# Side-chain changes at a nanobody–target interface

The target is a fluoroacetyl-CoA-specific thioesterase-like domain-containing protein from Chloroflexota.

Target sequence: MLAKEFKIGELYSTTFTVTNDMTINRSGRQNAEVLSTPSLLNLMEMCTIEASDQYLNDEYTTVGYAVDKMRHLAPTLPGGTVKISATLTNVDNNKLTYSIEATEEGKNIGFAIHKRAIIPK

Starting nanobody sequence: EVQLVESGGGLVQPGGSLTLSCAASGSTSGILFLAWYRQAPGKKRELVAGIVRFGETFYMDSVKGRFTISRDNAKNSVYLQMNSLRAEDTAVYYCAAKSIRNTDDPYWGQGTLVTVSS

In silico complex, binder last:
Amino acid sequence: MLAKEFKIGELYSTTFTVTNDMTINRSGRQNAEVLSTPSLLNLMEMCTIEASDQYLNDEYTTVGYAVDKMRHLAPTLPGGTVKISATLTNVDNNKLTYSIEATEEGKNIGFAIHKRAIIPK
Amino acid sequence: EVQLVESGGGLVQPGGSLTLSCAASGSTSGILFLAWYRQAPGKKRELVAGIVRFGETFYMDSVKGRFTISRDNAKNSVYLQMNSLRAEDTAVYYCAAKSIRNTDDPYWGQGTLVTVSS
Repeated sequence: MLAKEFKIGELYSTTFTVTNDMTINRSGRQNAEVLSTPSLLNLMEMCTIEASDQYLNDEYTTVGYAVDKMRHLAPTLPGGTVKISATLTNVDNNKLTYSIEATEEGKNIGFAIHKRAIIPK
Repeated sequence: EVQLVESGGGLVQPGGSLTLSCAASGSTSGILFLAWYRQAPGKKRELVAGIVRFGETFYMDSVKGRFTISRDNAKNSVYLQMNSLRAEDTAVYYCAAKSIRNTDDPYWGQGTLVTVSS
């Protein structure tokens, strides 16, 4: 386990294109599909998995165990590009805390805090 | 483009306190986080404390409980309150900003010297 090489303040970013299977249409109106809140959270988690995996050898992985203060602040249409930016804010033994912001064209569309634990495969 | 101007450095005795300020100007709406780094002579620049856009803070272990970072969004300013200063805190302190548009290369201020000496 390489927690010593984790750097507090490191920023890792991933870009995702919103597909129709990530959307929900609650009104039923034509062209009212928007990125669902669970799908946005999934993109946030995927970004933190990538961010942490770069520091782990083949013997270790991470599992998510907490999401705090999640907000979905603006809609995103199918075809929209979401940038997820994750900052490592704490390392406590095998536990990692990420502060996550989601943006579209520079506009803040959401944020969350996500906690992951390093475990043996 | 973002410009960062630090102030508040100086000479202080061990156990003393000092407040650093960093004013950001220019294209500040895309800033994802603001941070203080420090560099002592002959050493690598190291993160001291940071604050992300939605308010979460983080600190290096050696300063936890002694230093507090805060942000004034109306003034586009970040502050570092440094208490219980020690000789090993002597360094040039730099304000840094990472933007949504340039996540690989932070904007840096000019630095402000903090000397902790009896």

All structures and effects described here come from computation, and none was measured experimentally.

## CDR3 and CDR1

With Ile100Val in CDR3 (numbered sequentially along the chain, not by an antibody scheme), the predicted association of the binder with the target seems to hold. The starting design has no reliably modelled binding mode, while in the variant Val100 makes a backbone hydrogen bond to target Lys83. That bond brings no clear advantage, and the starting design is retained.

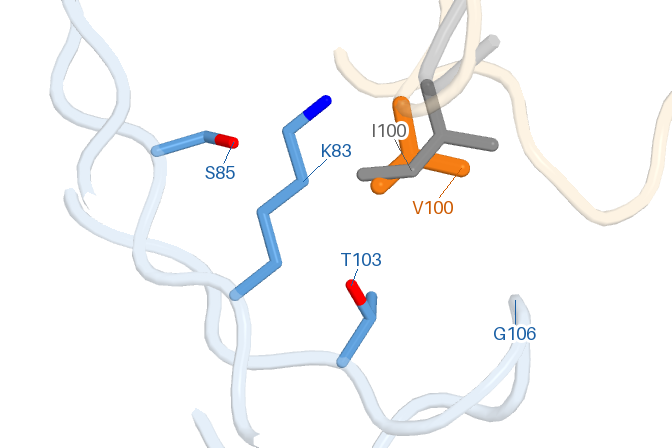
Ile100Val near target Lys83, Ser85, Thr103 and Gly106, with the old side chain in gray, the new one in orange and target residues in blue. Dashes in these pictures mark polar contacts in a single prediction; the text goes by what most predictions agree on, which may be fewer bonds.

For the Lys98Ile/Ile100Leu variant, the computed affinity declines. The changes remove a positive charge from CDR3 and reshape a nearby hydrophobic side chain. Neither this variant nor the starting design can be placed on the target with confidence, so contacts cannot explain the decline.

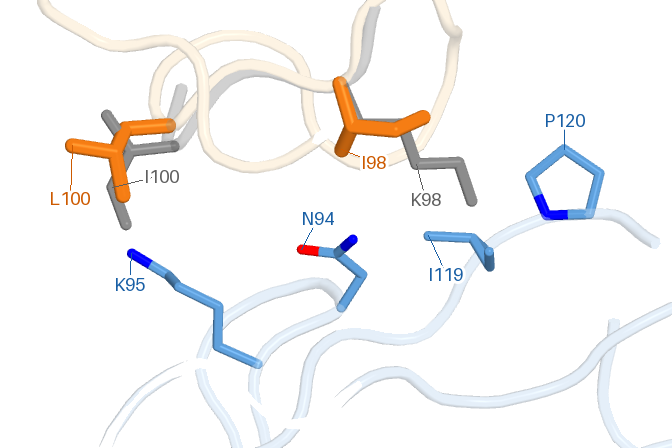
Lys98Ile/Ile100Leu, with the old binder superimposed on the new pose, near target Asn94, Lys95, Ile119 and Pro120.

If Lys98Arg is introduced into the binder, binding is expected to weaken. Arginine keeps the charge but carries it on a broader, flat group. The binding mode stays uncertain, leaving the cause open, and the starting design remains the best so far.

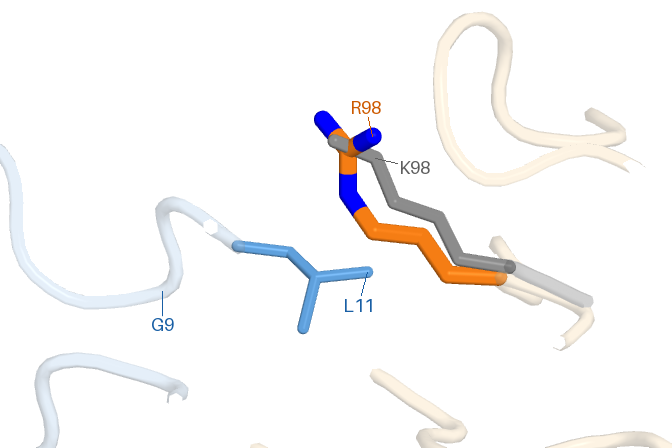
Lys98Arg beside target Gly9 and Leu11.

With Phe33Asn in CDR1, the modelled association seems to improve greatly. The binder now adopts a defined position, although Asn33 only grazes target Gly9 and Thr87. Since the new residue makes so little contact, the benefit probably comes from removing a bulky ring that hindered the approach to the target's strands. This variant becomes the best design so far.

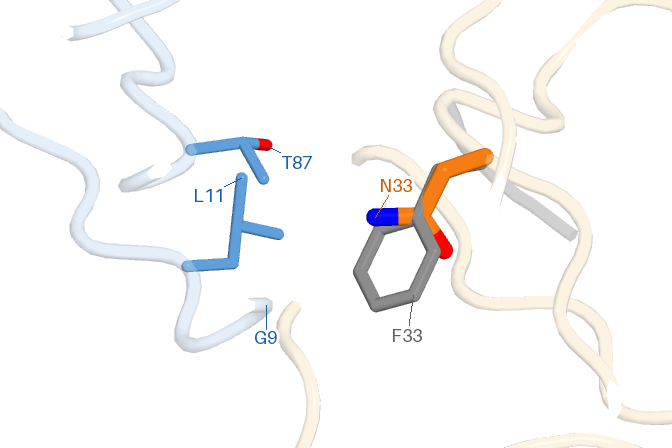
Phe33Asn with target Gly9, Leu11 and Thr87.

For the Asn33Leu/Ile100Val variant, the predicted affinity improves. Leu33 meets target Gly9 and Thr87 as lightly as asparagine does, suggesting that this position needs no polar group. Val100 keeps the backbone hydrogen bond that Ile100 makes to target Lys83 and also rests against that residue, while binder Lys98 gains contact with target Leu11. Neither change is isolated in this background, so neither takes sole credit, and both are carried forward.

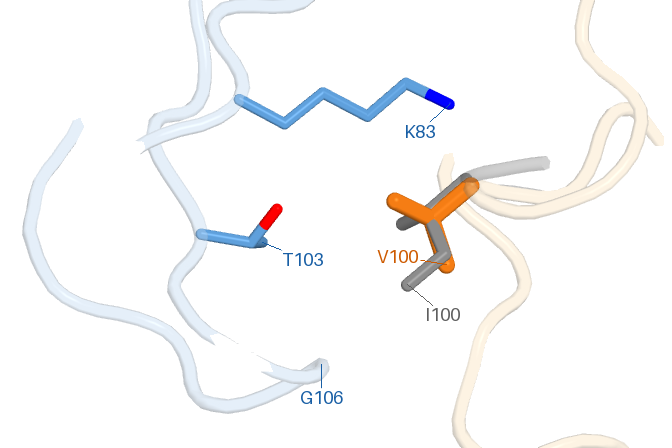
The Ile100Val change near target Lys83, Thr103 and Gly106.

## CDR2 and position 101 of CDR3

If Phe58Ser/Arg101Gln is introduced, binding is predicted to weaken sharply. In the best design so far, Phe58 of CDR2 covers target Ile8, Gly9, Thr87 and Thr89, whereas Arg101 of CDR3 has no consistent partner on the target. The variant has no dependable binding mode. Loss of the ring is the likelier cause, since serine cannot cover the same surface, but the two changes are not separated. Neither is kept.

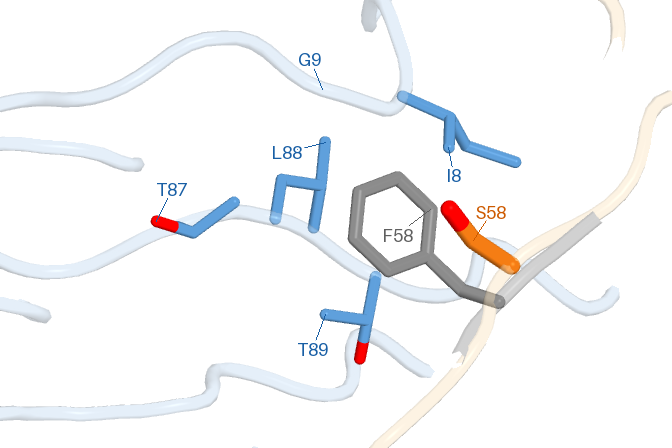
Phe58Ser opposite target Ile8, Gly9, Thr87, Leu88 and Thr89.

With Val52Asn in CDR2, the computed association seems to deteriorate severely. Val52 lies against target Ser99, and with asparagine the binder can no longer be placed reliably. A polar amide may be costly here if it sheds water without finding hydrogen-bond partners. Valine stays.

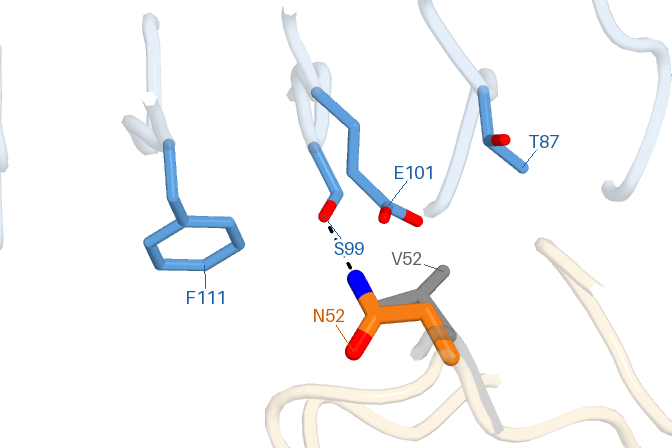
Val52Asn among target Thr87, Ser99, Glu101 and Phe111.

For the Arg53Ser variant, the modelled affinity improves. Arg53 of CDR2 leans on target Glu101 and forms a salt bridge with it, whereas Ser53 holds the same glutamate through both backbone and side-chain hydrogen bonds. The short serine may let the loop sit closer, with less flexibility to lose on binding. The gain comes even though binder Lys98 loses a hydrogen bond to the backbone of target Gly9 and Val100 loses its packing against target Lys83. This variant becomes the best design so far.

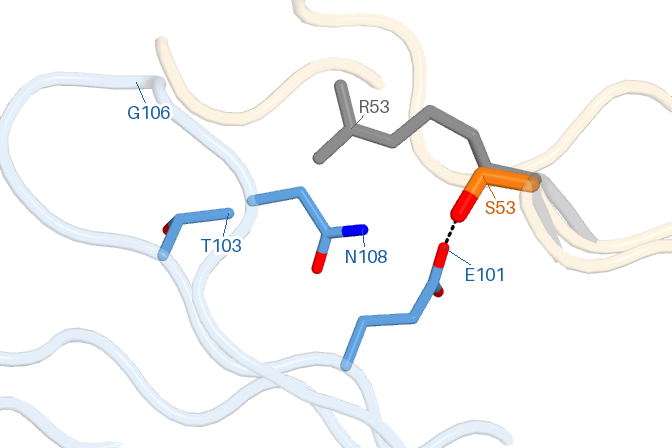
Arg53Ser with target Glu101, Thr103, Gly106 and Asn108.

## CDR1 and CDR2 around target Ser99 and Glu101

If Leu32Gln is introduced into CDR1, binding is expected to weaken. Leu32 sits against target Leu11 and Glu101, while glutamine keeps the Glu101 contact but trades Leu11 for a hydrogen bond to target Ser85. Binder Leu33 and Val52 gain packing on target Gly9 and Thr87, respectively, and Lys98 regains its bond to Gly9. However, the Ser53 backbone bond and the Phe54 contact with target Glu101 disappear, as does the contact of Val100 with target Thr103. The binder appears to shift into a poorer fit, so leucine is retained.

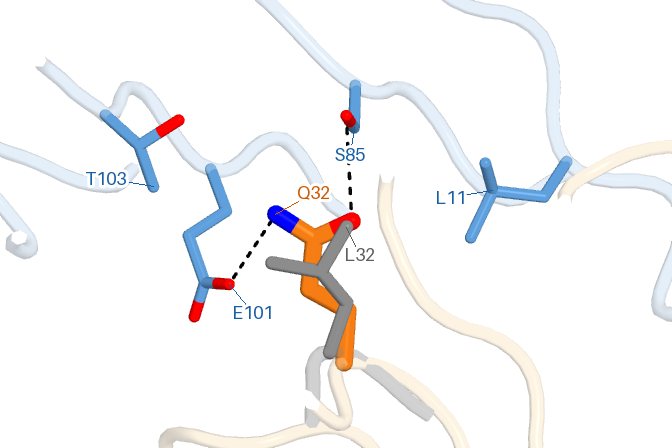
Leu32Gln near target Leu11, Ser85, Glu101 and Thr103.

With Phe54His in CDR2, the predicted association seems to deteriorate. Phe54 spans target Ser99, Glu101, Phe111 and Ile113. Histidine keeps most of this packing and adds a hydrogen bond to Ser99, but no longer reaches Ile113. A smaller, more polar ring probably suits this partly hydrophobic patch less well, and the change is dropped.

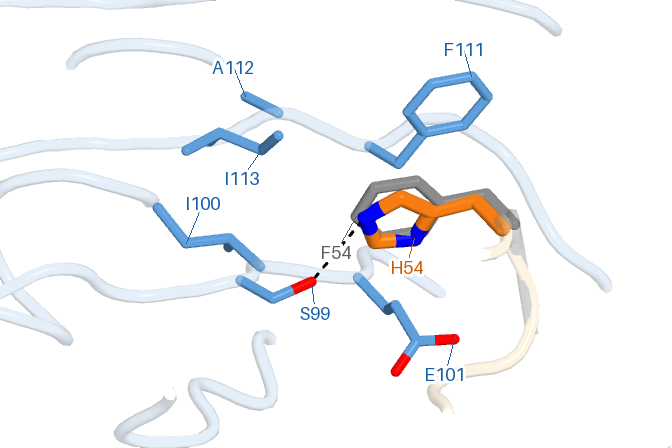
Phe54His facing target Ser99, Glu101, Phe111 and Ile113.

For the Phe54Arg variant, the computed affinity declines steeply. Of the target residues under the phenyl ring, arginine contacts only Phe111. Binder Glu56 also loses its salt bridge to target Lys69, although Val52 gains contact with target Thr87. A flexible, charged chain seems a poor substitute for a flat nonpolar face, and Phe54 stays.

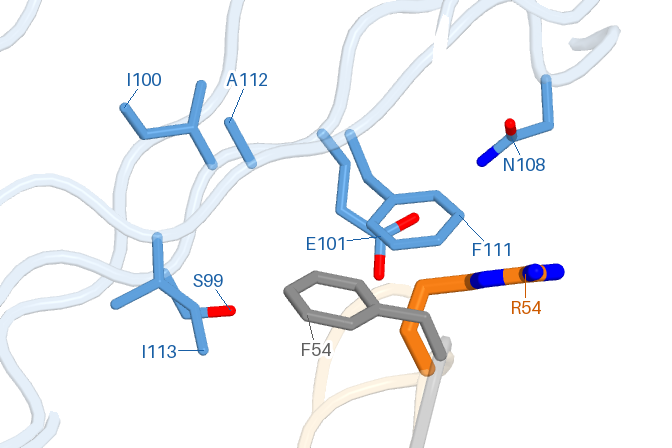
Phe54Arg with target Ser99, Glu101, Asn108, Phe111 and Ile113.

If Val52Thr is introduced, binding is predicted to weaken. Threonine only brushes target Ser99, against which valine packs, and neighbouring Ser53 loses its backbone hydrogen bond to target Glu101. The two side chains have nearly the same shape, which points to the exchange of a methyl for a hydroxyl as the cause. The preserved branching may explain why the penalty is milder than with asparagine. The change is not kept.

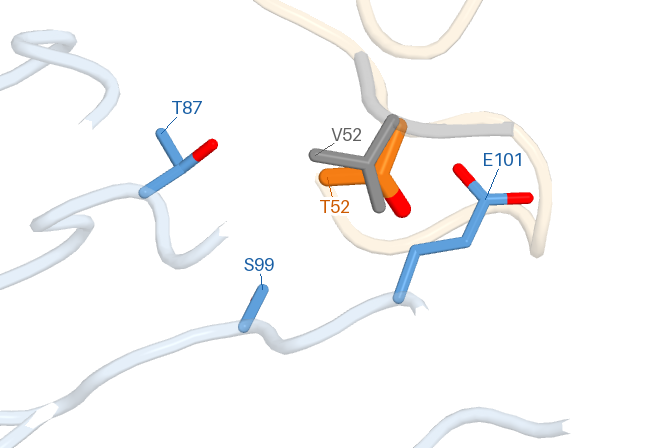
Val52Thr beside target Thr87, Ser99 and Glu101.

With Leu32Pro, the modelled association seems to deteriorate. Proline keeps leucine's contacts with target Leu11 and Glu101 and adds Ser85, while binder Leu33 settles onto target Gly9 and Thr87, and Val52 onto Thr87. Yet the losses elsewhere match those seen with glutamine: the Ser53 backbone bond and Phe54 packing at target Glu101, and Val100 packing at target Thr103. Leucine may therefore help to align the other loops on the target, and it is retained.

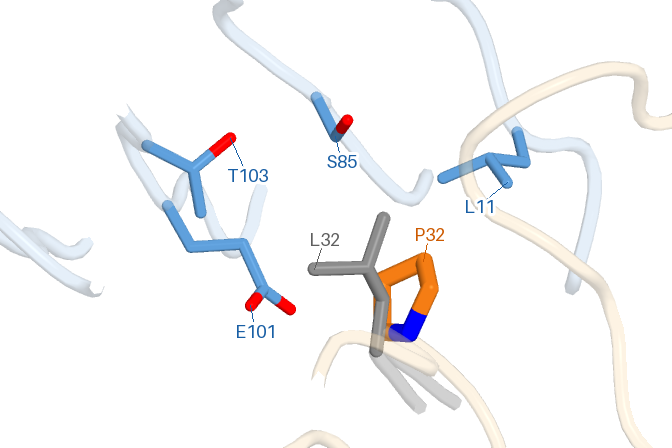
Leu32Pro among target Leu11, Ser85, Glu101 and Thr103.

For the Val52Tyr variant, the predicted affinity declines greatly. Where valine fits against target Ser99, tyrosine leaves the binder without a well-defined placement. The large ring probably cannot be accommodated, which, together with the asparagine and threonine results, suggests a need for a side chain both compact and nonpolar. The best design so far is unchanged.

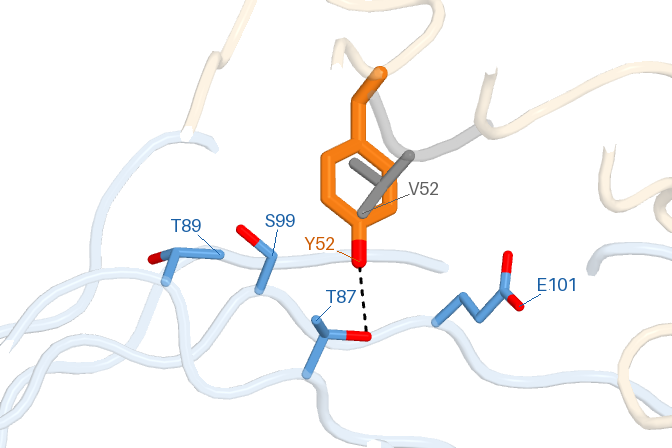
Val52Tyr near target Thr87, Thr89, Ser99 and Glu101.

If Phe54Leu/Glu56Ser is introduced into CDR2, binding is expected to weaken substantially. Leu54 touches target Phe111 but gives up Ser99, Glu101 and Ile113. Ser56 lacks the glutamate's salt bridge to target Lys69 and only skims Ile113, against which Glu56 packs. A new contact between binder Val52 and target Thr87 does not compensate. Reduced nonpolar coverage and the missing charge pair may both contribute, in unknown shares, and neither change is kept.

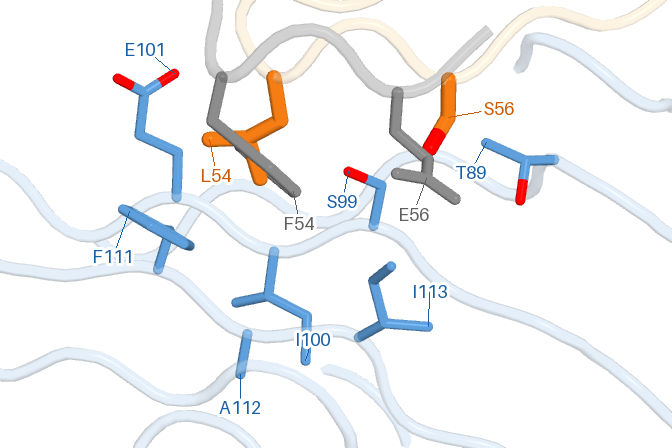
Phe54Leu/Glu56Ser with target Thr89, Ser99, Glu101, Phe111 and Ile113.

With Phe54Tyr, the computed association seems to deteriorate severely. Tyrosine forms hydrogen bonds to the backbone of target Ile100 and Ala112 and still lies on Glu101 and Phe111, but loses phenylalanine's contacts with Ser99 and Ile113. Making room for the hydroxyl may displace the ring. As with histidine, new hydrogen bonding apparently fails to repay lost packing, and the change is set aside.

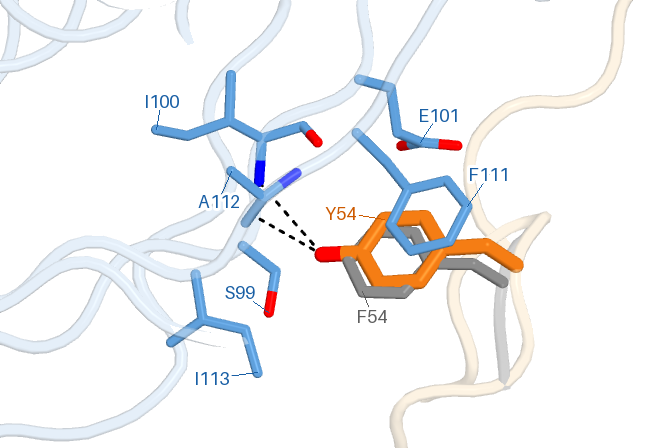
Phe54Tyr facing target Ser99, Ile100, Glu101, Phe111, Ala112 and Ile113.

## The interface as a whole

The best design overall carries Phe33Leu/Arg53Ser/Ile100Val relative to the start. It is predicted to bind far better than the starting design, and its interface is modelled with confidence.

Final nanobody sequence: EVQLVESGGGLVQPGGSLTLSCAASGSTSGILLLAWYRQAPGKKRELVAGIVSFGETFYMDSVKGRFTISRDNAKNSVYLQMNSLRAEDTAVYYCAAKSVRNTDDPYWGQGTLVTVSS

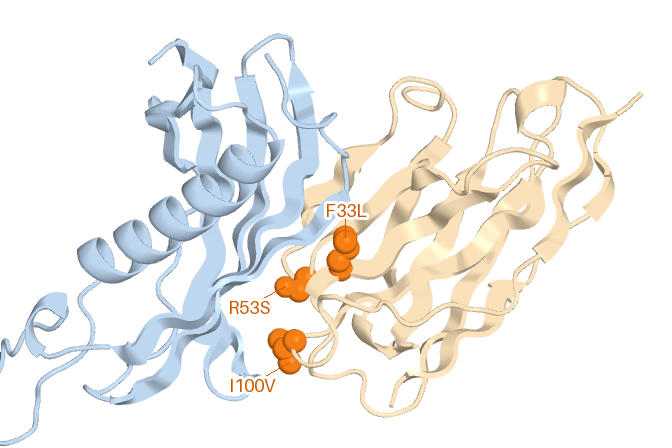
The final complex, with the target in pale blue, the binder in pale orange and the side chains that differ from the start as orange spheres.

The predictions favor a binder that covers the target's strands mainly with CDR2. They call for a compact nonpolar valine at 52 against target Ser99, a small serine at 53 bonded to target Glu101, and phenylalanine at 54 reaching target Phe111 and Ile113. An acidic residue at 56, paired with target Lys69, and an aromatic ring at 58, over target Ile8, Gly9, Thr87 and Thr89, also appear valuable, though the evidence comes from paired changes.

Around this core, they favor leucine at 32, against target Leu11 and Glu101, and a residue smaller than phenylalanine at 33. Binder Lys98 and Thr103 also rest on target Leu11, and framework Leu47 meets target Ile8. Binder Val100 makes a backbone bond to target Lys83 and contacts target Thr103 and Gly106.

The predictions disfavor polar or bulky residues at binder position 52, polar rings or arginine at 54, and glutamine or proline at 32. They also argue against adding a hydrogen bond at the expense of nonpolar contact with target Leu11 or Ile113.